The target was a TATA-binding protein interacting (TIP20) domain-containing protein from Hydatigena taeniaeformis, possibly just one domain of it. The site was a mostly helical surface with hydrophobic side chains lying among polar and charged ones.

Target sequence: MIKLLHLIIETHAYESYKELADTLNEITQTAISDPFYRVCYEGMDLAQILVQRKPLDQIPSMVTLFPVLLNELKMDKCDLELKEKAMDAVSNFIEQLGQDLSPDCLQETLNQFTNYLDSETTRISAIRSLSVIYAYGVTLKKAVLI

The starting design was a 75-residue minibinder: GGGEEGGGSEEEKEEKLLKIIKEDRKDFKELKKKIKKVIEEEEDEEIKFAKIAKLAKKAEPKALRTERRKLRILQ

This is the structural model for those sequences.
């Protein structure tokens, strides 16, 4: 079911699913928090396509998804694939929403990515996630400050 | 070369791998230290992100090469 929703969002204009936006947000939050590996993974994947395709009037609801994703990143997960997916999703949200996200959430994300550098199993994904947010910082600050 | 039967070659692989892991651990410890310093010292959120991301971007090529070296030894 969640994979079908992902396909619909990927292949349709927002106007086609606009009336379902609140329902999609609720489904996404529930799926991300689900203890079953496959549901959790697909929920994070759905969140990623939603934020990549978000219209301006959906930014507040996308911002509310970020703490849910960040909580998944903070959990001590046994499954490496889930840890990597959480890092990917969180970094995509920062890339797409950075200026709208709270400074506290951004700080906590940096702390979590930095901690993932300690483990040989997660450090490559952590470096890549940190590198993804570079484009956001470089575009905005290098153009202004340097 | 020599040493224990059949174990000499595997022992040499283990010793080489441990050396690479130790070097890798030192490199990441240094990177983490630099990132933590930026987090503590930089007040501007966007500059903080840019500096940390730049450090990660600079470290990424060697980190990937070292990972490939470890995998070749384990092969």
């Amino acid at each position: 079911m969640i994979k079908l929703l992902h396909l619909i969002i990927e292949t349709h204009a927002y106007e086609s699913y606009k009336e379902l936006a609140d329902t999609l947000n609720e489904i996404t939050q529930t799926a991300i928090s689900d203890p079953f590996y496959r549901v959790c993974y697909e929920g994070m994947d759905l969140a990623q396509i939603l934020v990549q395709r978000k219209p301006l009037d959906q930014i507040p609801s996308m911002v509310t998804l970020f703490p849910v994703l960040l909580n998944e990143l903070k959990m001590d997960k046994c499954d490496l694939e889930l840890k990597e997916k959480a890092m990917d999703a969180v970094s995509n949200f920062i890339e797409q929403l950075g200026q709208d996200l709270s400074p506290d959430c951004l700080q906590e994300t940096l702390n979590q990515f930095t901690n993932y550098l300690d483990s040989e199993t997660t450090r490559i994904s952590a470096i890549r996630s940190l590198s993804v947010i570079y484009a956001y910082g470089v575009t905005l600050k290098k153009a202004v400050l340097i | 070369g020599g040493g224990e039967e059949g174990g000499g070659s595997e022992e040499e692989k283990e010793e080489k791998l441990l050396k690479i892991i130790k070097e890798d651990r030192k490199d990441f410890k240094e990177l983490k230290k630099k990132i933590k310093k930026v987090i503590e010292e930089e007040e501007d959120e966007e500059i903080k992100f840019a500096k940390i991301a730049k450090l990660a971007k600079k470290a990424e090529p060697k980190a990937l090469r070292t990972e490939r070296r470890k995998l070749r030894i384990l092969q």

The binder met the target with two helices. The first lay against target Thr114, Leu117, Asp118 and Arg123, while the second ran from around Leu106 and Leu110 past Tyr134 to Ile124. Each variant was built on the best design so far, the incumbent, and compared with it. All the structures and effects described here came from computer models, and none was checked in the lab.

The first variant combined Glu60→Asn and Leu64→Phe, and it underperformed in silico. Binder Glu60 had formed a salt bridge with target Arg128, hydrogen-bonded to Ser131 and touched Ile127, while binder Leu64 had rested against Ile124. The variant could not be placed reliably on the target. A shorter, neutral asparagine might have missed the polar partners, or phenylalanine might have crowded its neighbour, but the two effects could not be separated.

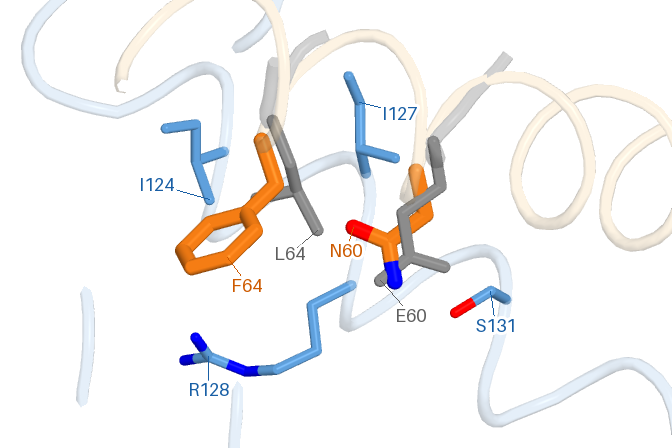
Glu60→Asn and Leu64→Phe near target Ile124, Ile127, Arg128 and Ser131, with old side chains in gray, new ones in orange and target residues in blue. Dashes in these pictures mark polar contacts in a single prediction; the text goes by what most predictions agree on, which may be fewer bonds.

Ala56→Gln also came out behind in the prediction. The binder's alanine had sat against target Leu130, and with glutamine the binding mode became uncertain. Alanine often occupies places where helices approach closely, so there was probably little room for a longer, polar side chain.

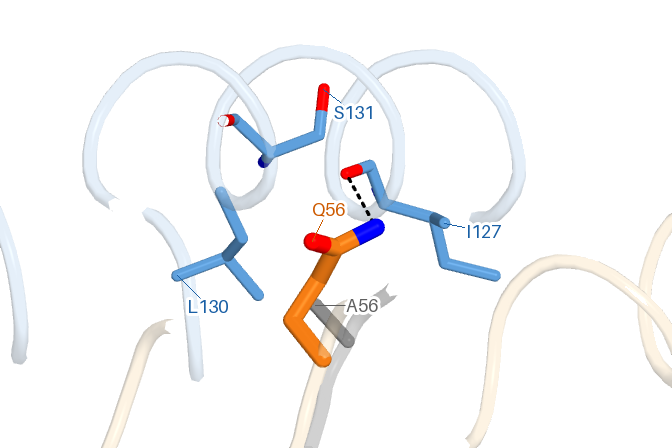
Ala56→Gln beside target Ile127, Leu130 and Ser131.

With Phe28→Ile and Leu64→Gln, predicted affinity increased, and this variant became the incumbent. In the binder's first helix, Ile28 kept the phenylalanine's contacts with target Leu117 and Arg123 but no longer reached Ile127. Gln64 only grazed Ile124. Elsewhere, binder Ala56 gained contact with Ser131, binder Lys70 came near the like-charged Arg123, and binder Glu60 lost its salt bridge to Arg128. These contacts did not readily explain the gain, and neither replacement could be credited alone.

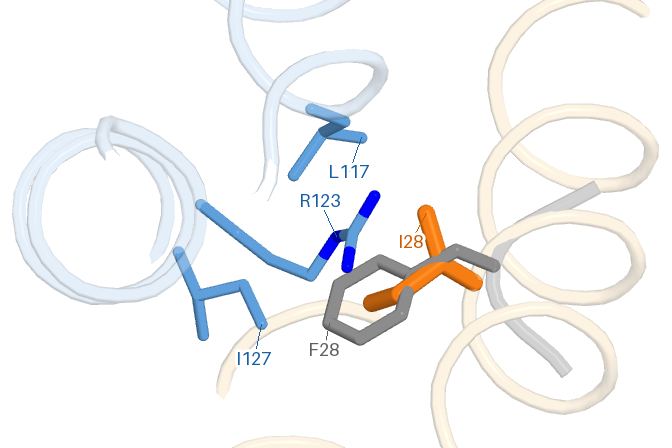
Phe28→Ile with target Leu117, Arg123 and Ile127.

Next came Glu45→His with Glu46→Arg, a pair that was inferior by the score. At the start of the binder's second helix, Glu45 had touched target Pro103 and Glu46 had touched Leu140. His45 instead met Leu106 and hydrogen-bonded to Tyr136, while Arg46 lay against both Tyr136 and Leu140. The new contacts did not account for the loss. One possibility was the removal of two negative charges from a helix's amino end, where they tend to be stabilizing.

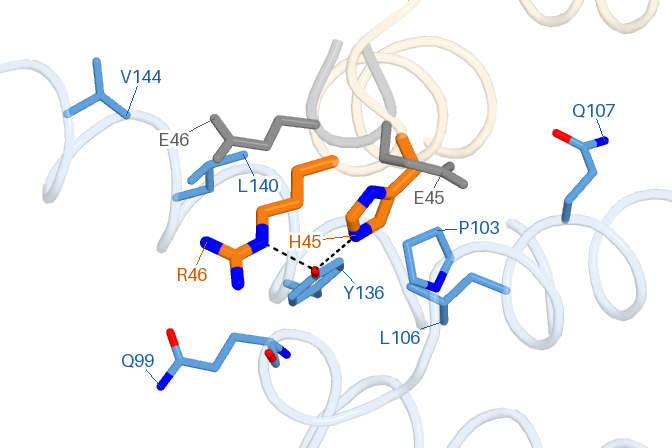
Glu45→His and Glu46→Arg among target Pro103, Leu106, Gln107, Tyr136 and Leu140.

Arg25→Lys left predicted affinity essentially unchanged, and the incumbent stayed. The binder's arginine had only brushed target Glu120, and the lysine had no consistent partner. Binder Glu60 regained its salt bridge with Arg128 without any net benefit. Exchanging one positive side chain for another at the rim of the interface apparently mattered little.

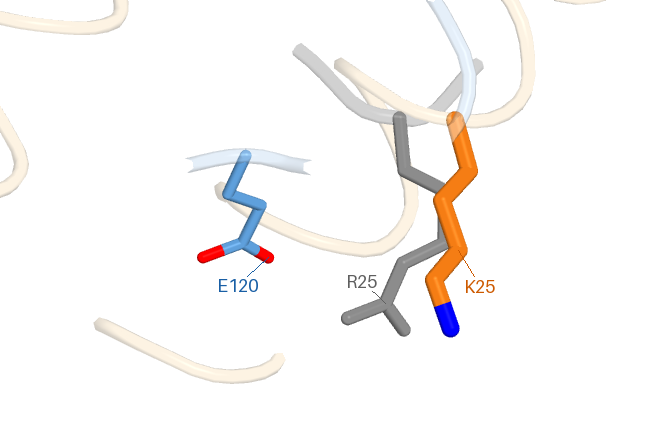
Arg25→Lys near target Glu120.

Asp24→Met together with Ala53→Tyr was expected to hurt badly. Binder Asp24 had paired with target Arg123, and binder Ala53 had nestled against Ile133 and Tyr134. No dependable complex emerged for the variant. Methionine could not make the salt bridge, and tyrosine put a large ring where a methyl group had fitted, so either replacement might have been responsible.

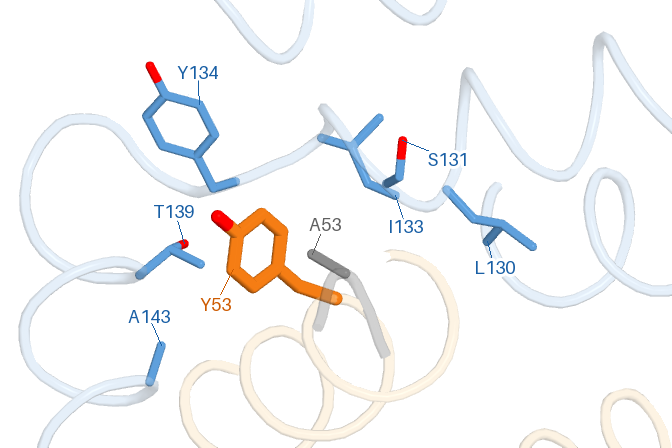
Ala53→Tyr near target Leu130, Ser131, Ile133 and Tyr134.

The variant carrying Lys54→Arg and Lys57→Tyr fell far behind in the prediction. In the incumbent's second helix, Lys54 had made glancing contact with target Tyr134, and Lys57 had leaned on Ser131. The variant's position on the target was unresolved. Tyrosine was the more drastic change, since it replaced a flexible, charged chain with a rigid ring, but this pair alone could not assign the blame.

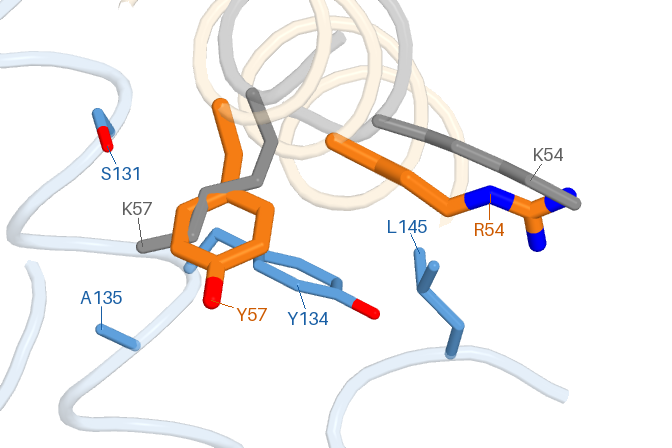
Lys54→Arg and Lys57→Tyr near target Ser131, Tyr134 and Ala135.

Ala63→Trp lowered predicted affinity sharply. Binder Ala63 had been just within reach of target Ile124 and Ile127, which might look like a hydrophobic gap waiting to be filled. With tryptophan, however, there was no convincing docked arrangement. The bulky indole probably needed more space than the gap offered.

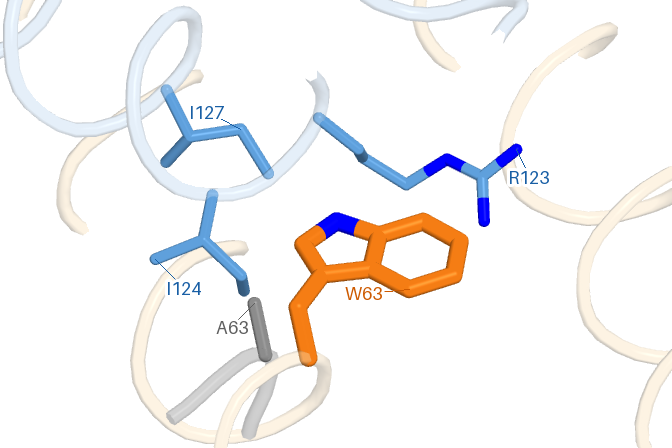
Ala63→Trp facing target Arg123, Ile124 and Ile127.

Ile39→Ala with Glu46→Asp underperformed the incumbent in silico. Ile39, in the binder's first helix, had lightly touched target Gln107, Leu110 and Asn111, and binder Glu46 had lain against Leu140. The modelled complex became too uncertain to read new contacts from. Both replacements shortened a side chain and may have put those partners out of reach.

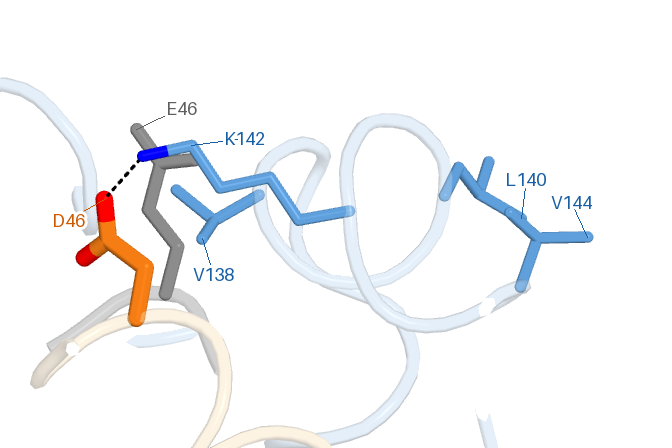
Glu46→Asp near target Val138, Leu140, Lys142 and Val144.

Ile39→Thr, on its own, was far inferior by the score. The isoleucine's light contacts with target Gln107, Leu110 and Asn111 gave way to a binder with no well-defined placement. Threonine is branched like isoleucine but smaller and more polar. The result suggested that hydrophobic bulk mattered here, either for reaching the target or for holding the binder's own helices together.

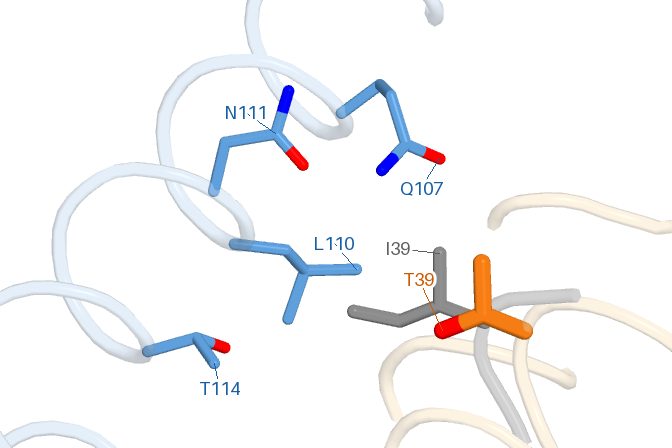
Ile39→Thr opposite target Gln107, Leu110, Asn111 and Thr114.

For Lys48→Phe, the prediction was a steep drop in affinity. Lys48, in the binder's second helix, had done two jobs, lying against target Leu110 and hydrogen-bonding to Gln107. Phenylalanine left the docking in doubt. A lysine offers a greasy stem with a polar tip, which seemed to suit this mixed patch better than a ring with no hydrogen-bond donor.

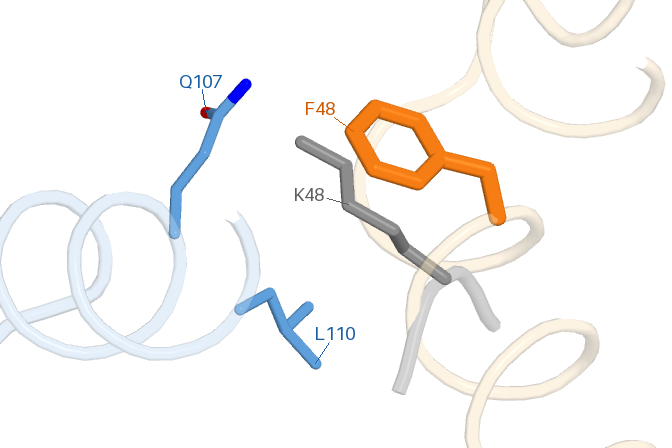
Lys48→Phe beside target Gln107 and Leu110.

Lys57→Leu came out well behind in the prediction. The binder's lysine had contacted target Ser131, whereas the leucine variant found no trustworthy fit. Because this replacement was made alone, it showed that position 57 was sensitive in its own right. Taken with the earlier tyrosine, it suggested a need for length, flexibility or positive charge.

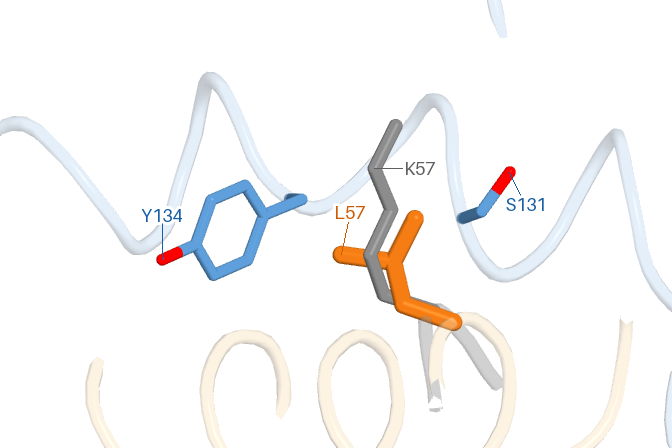
Lys57→Leu beside target Ser131 and Tyr134.

Ile39→Met outperformed the incumbent in silico and took its place. Where the binder's isoleucine had only skimmed the surface, methionine settled against target Leu110 and Asn111. Binder Lys70 also gained a salt bridge with Glu120, while binder Glu60 lost its hydrogen bond to Ser131. A longer, unbranched hydrophobic side chain probably spanned the gap better, which was consistent with the poor showing of the shorter alanine and threonine.

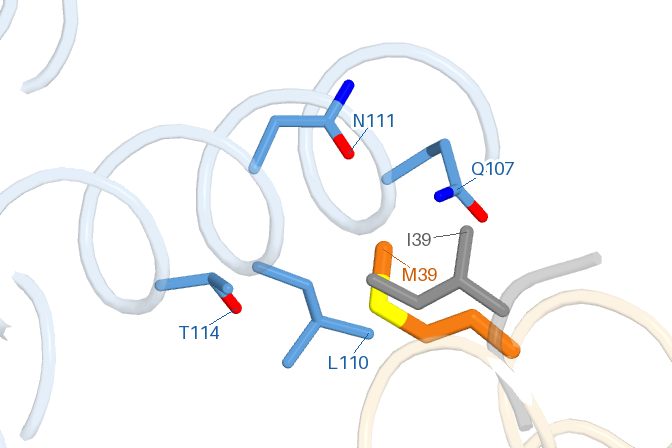
Ile39→Met opposite target Gln107, Leu110, Asn111 and Thr114.

Phe49→Val finished about level in the prediction and was not kept. The ring in the binder's second helix had contacted target Ile94, Leu106, Leu110, Ile133 and Tyr136, and valine retained only Leu110 and Ile133. Other contacts shifted too. Binder Arg25 paired with Glu120, Glu45 reached Gln107 and Glu60 recovered its bond to Ser131, while binder Lys32, Glu46 and Ala53 lost touch with Thr114, Tyr136 and Ser131, respectively. The gains may have offset the losses, or the contacts that valine kept may have been the important ones.

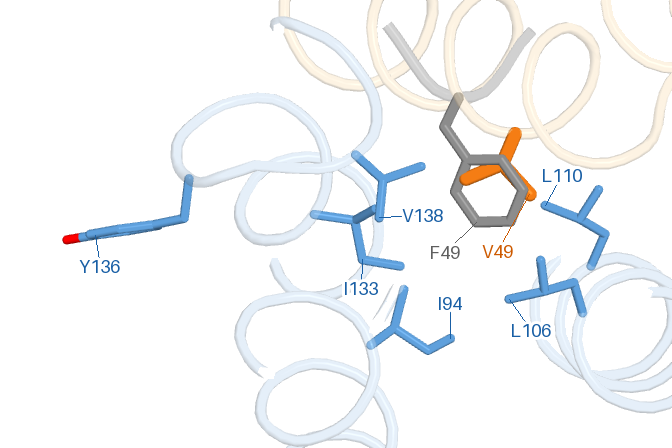
Phe49→Val among target Ile94, Leu106, Leu110, Ile133 and Tyr136.

Glu45→Met with Lys57→Arg was superior by the score, and both were carried forward. Binder Met45 kept the glutamate's contact with target Pro103 and extended to Leu106 and Gln107. Lys57 had by then been only marginally in touch with Ser131, whereas Arg57 hydrogen-bonded to that residue's backbone and lay against Tyr134. Binder Glu46 and Phe49 both lost contact with Tyr136.

Methionine plausibly suited the hydrophobic patch well enough to outweigh the lost charge at the helix end. Arginine preserved the long, positive character that leucine and tyrosine had lacked. Neither replacement was tried alone, so the gain belonged to the pair.

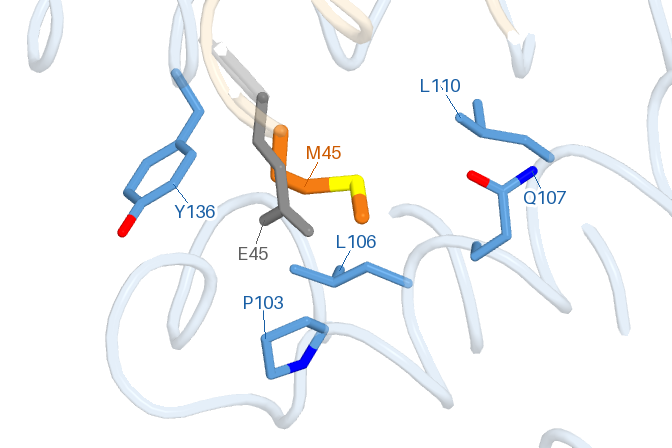
Glu45→Met near target Pro103, Leu106, Gln107 and Leu110.

Ile28→Arg was expected to hurt considerably. Like the isoleucine, the binder's arginine contacted target Leu117 and Arg123, and it added a salt bridge with Glu120 and hydrogen bonds to the backbone of Leu117 and Asp118. Binder Leu31 gained contact with Leu117 and Ile35 with Thr114, while Lys32 lost Leu117. But the new positive charge also sat close to target Arg123. That repulsion, along with the cost of putting a charge where phenylalanine and isoleucine had fitted, may have outweighed the added bonds.

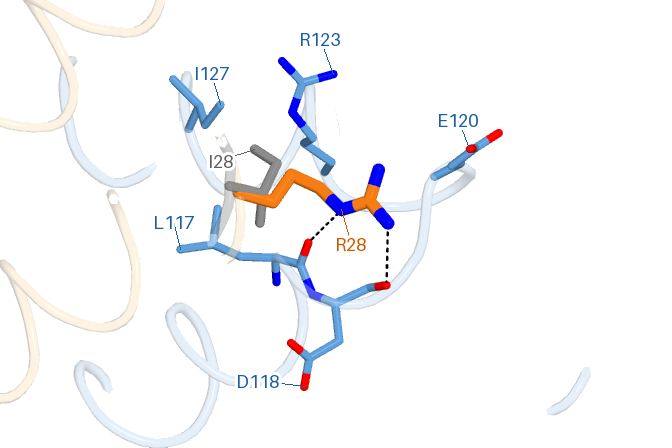
Ile28→Arg among target Leu117, Asp118, Glu120 and Arg123.

Ile21→Arg raised predicted affinity and was kept. The isoleucine in the binder's first helix had scarcely reached target Glu120, while arginine lay along it and formed a salt bridge. Binder Asp24 gained closer contact with Arg123, although it also came near the like-charged Glu120. From about two helical turns before position 28, an arginine could apparently engage Glu120 without disturbing the hydrophobic contact at Leu117.

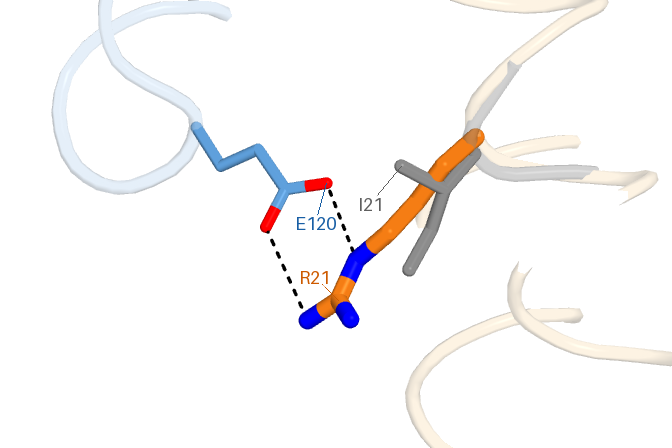
Ile21→Arg beside target Glu120.

That last incumbent was the best design overall, carrying Ile21→Arg, Phe28→Ile, Ile39→Met, Glu45→Met, Lys57→Arg and Leu64→Gln. It came out far ahead of the starting design in the prediction, and its interface was modelled with confidence.

Final sequence: GGGEEGGGSEEEKEEKLLKIRKEDRKDIKELKKKIKKVMEEEEDMEIKFAKIAKLARKAEPKAQRTERRKLRILQ

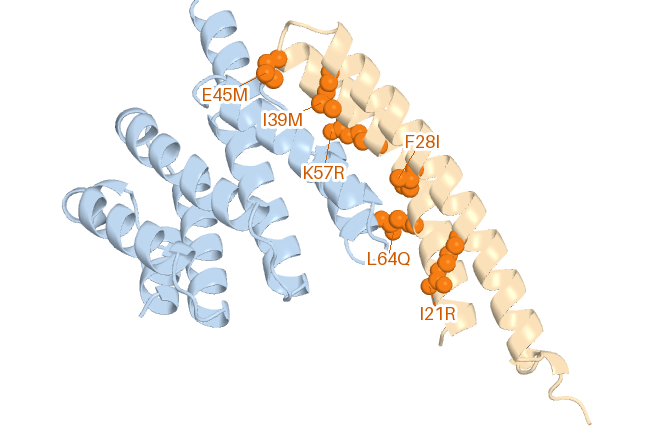
The whole final complex, with the target in pale blue, the binder in pale orange and the side chains that differ from the start as orange spheres.

Taken together, the predictions favored hydrophobic side chains along the target's Pro103, Leu106, Leu110 and Leu117. Binder Met39, Met45, Phe49 and Ile52 covered the region around Leu106 and Leu110, and Ile28 and Leu31 covered Leu117. Position 39 did best with a long, flexible hydrophobe, while position 49 tolerated a smaller one. Near target Leu130, Ser131 and Tyr134, the favored design kept small alanines at binder positions 53 and 56.

Around that core, the models favored matched polar partners. Binder Arg21 and Lys70 paired with target Glu120, Asp24 with Arg123, Lys32 with Asp118 and Glu60 with Arg128, although that last bridge came and went. Binder Lys48 reached Gln107, and Arg57 engaged Ser131 and Tyr134, both using a long stem and a hydrogen-bonding tip.

The predictions argued against enlarging binder Ala56 or Ala63, and possibly Ala53, and against a short side chain at position 39. They also disfavored hydrophobic replacements at positions 48 and 57, and a positive charge at position 28 beside target Arg123, even when that charge brought additional bonds.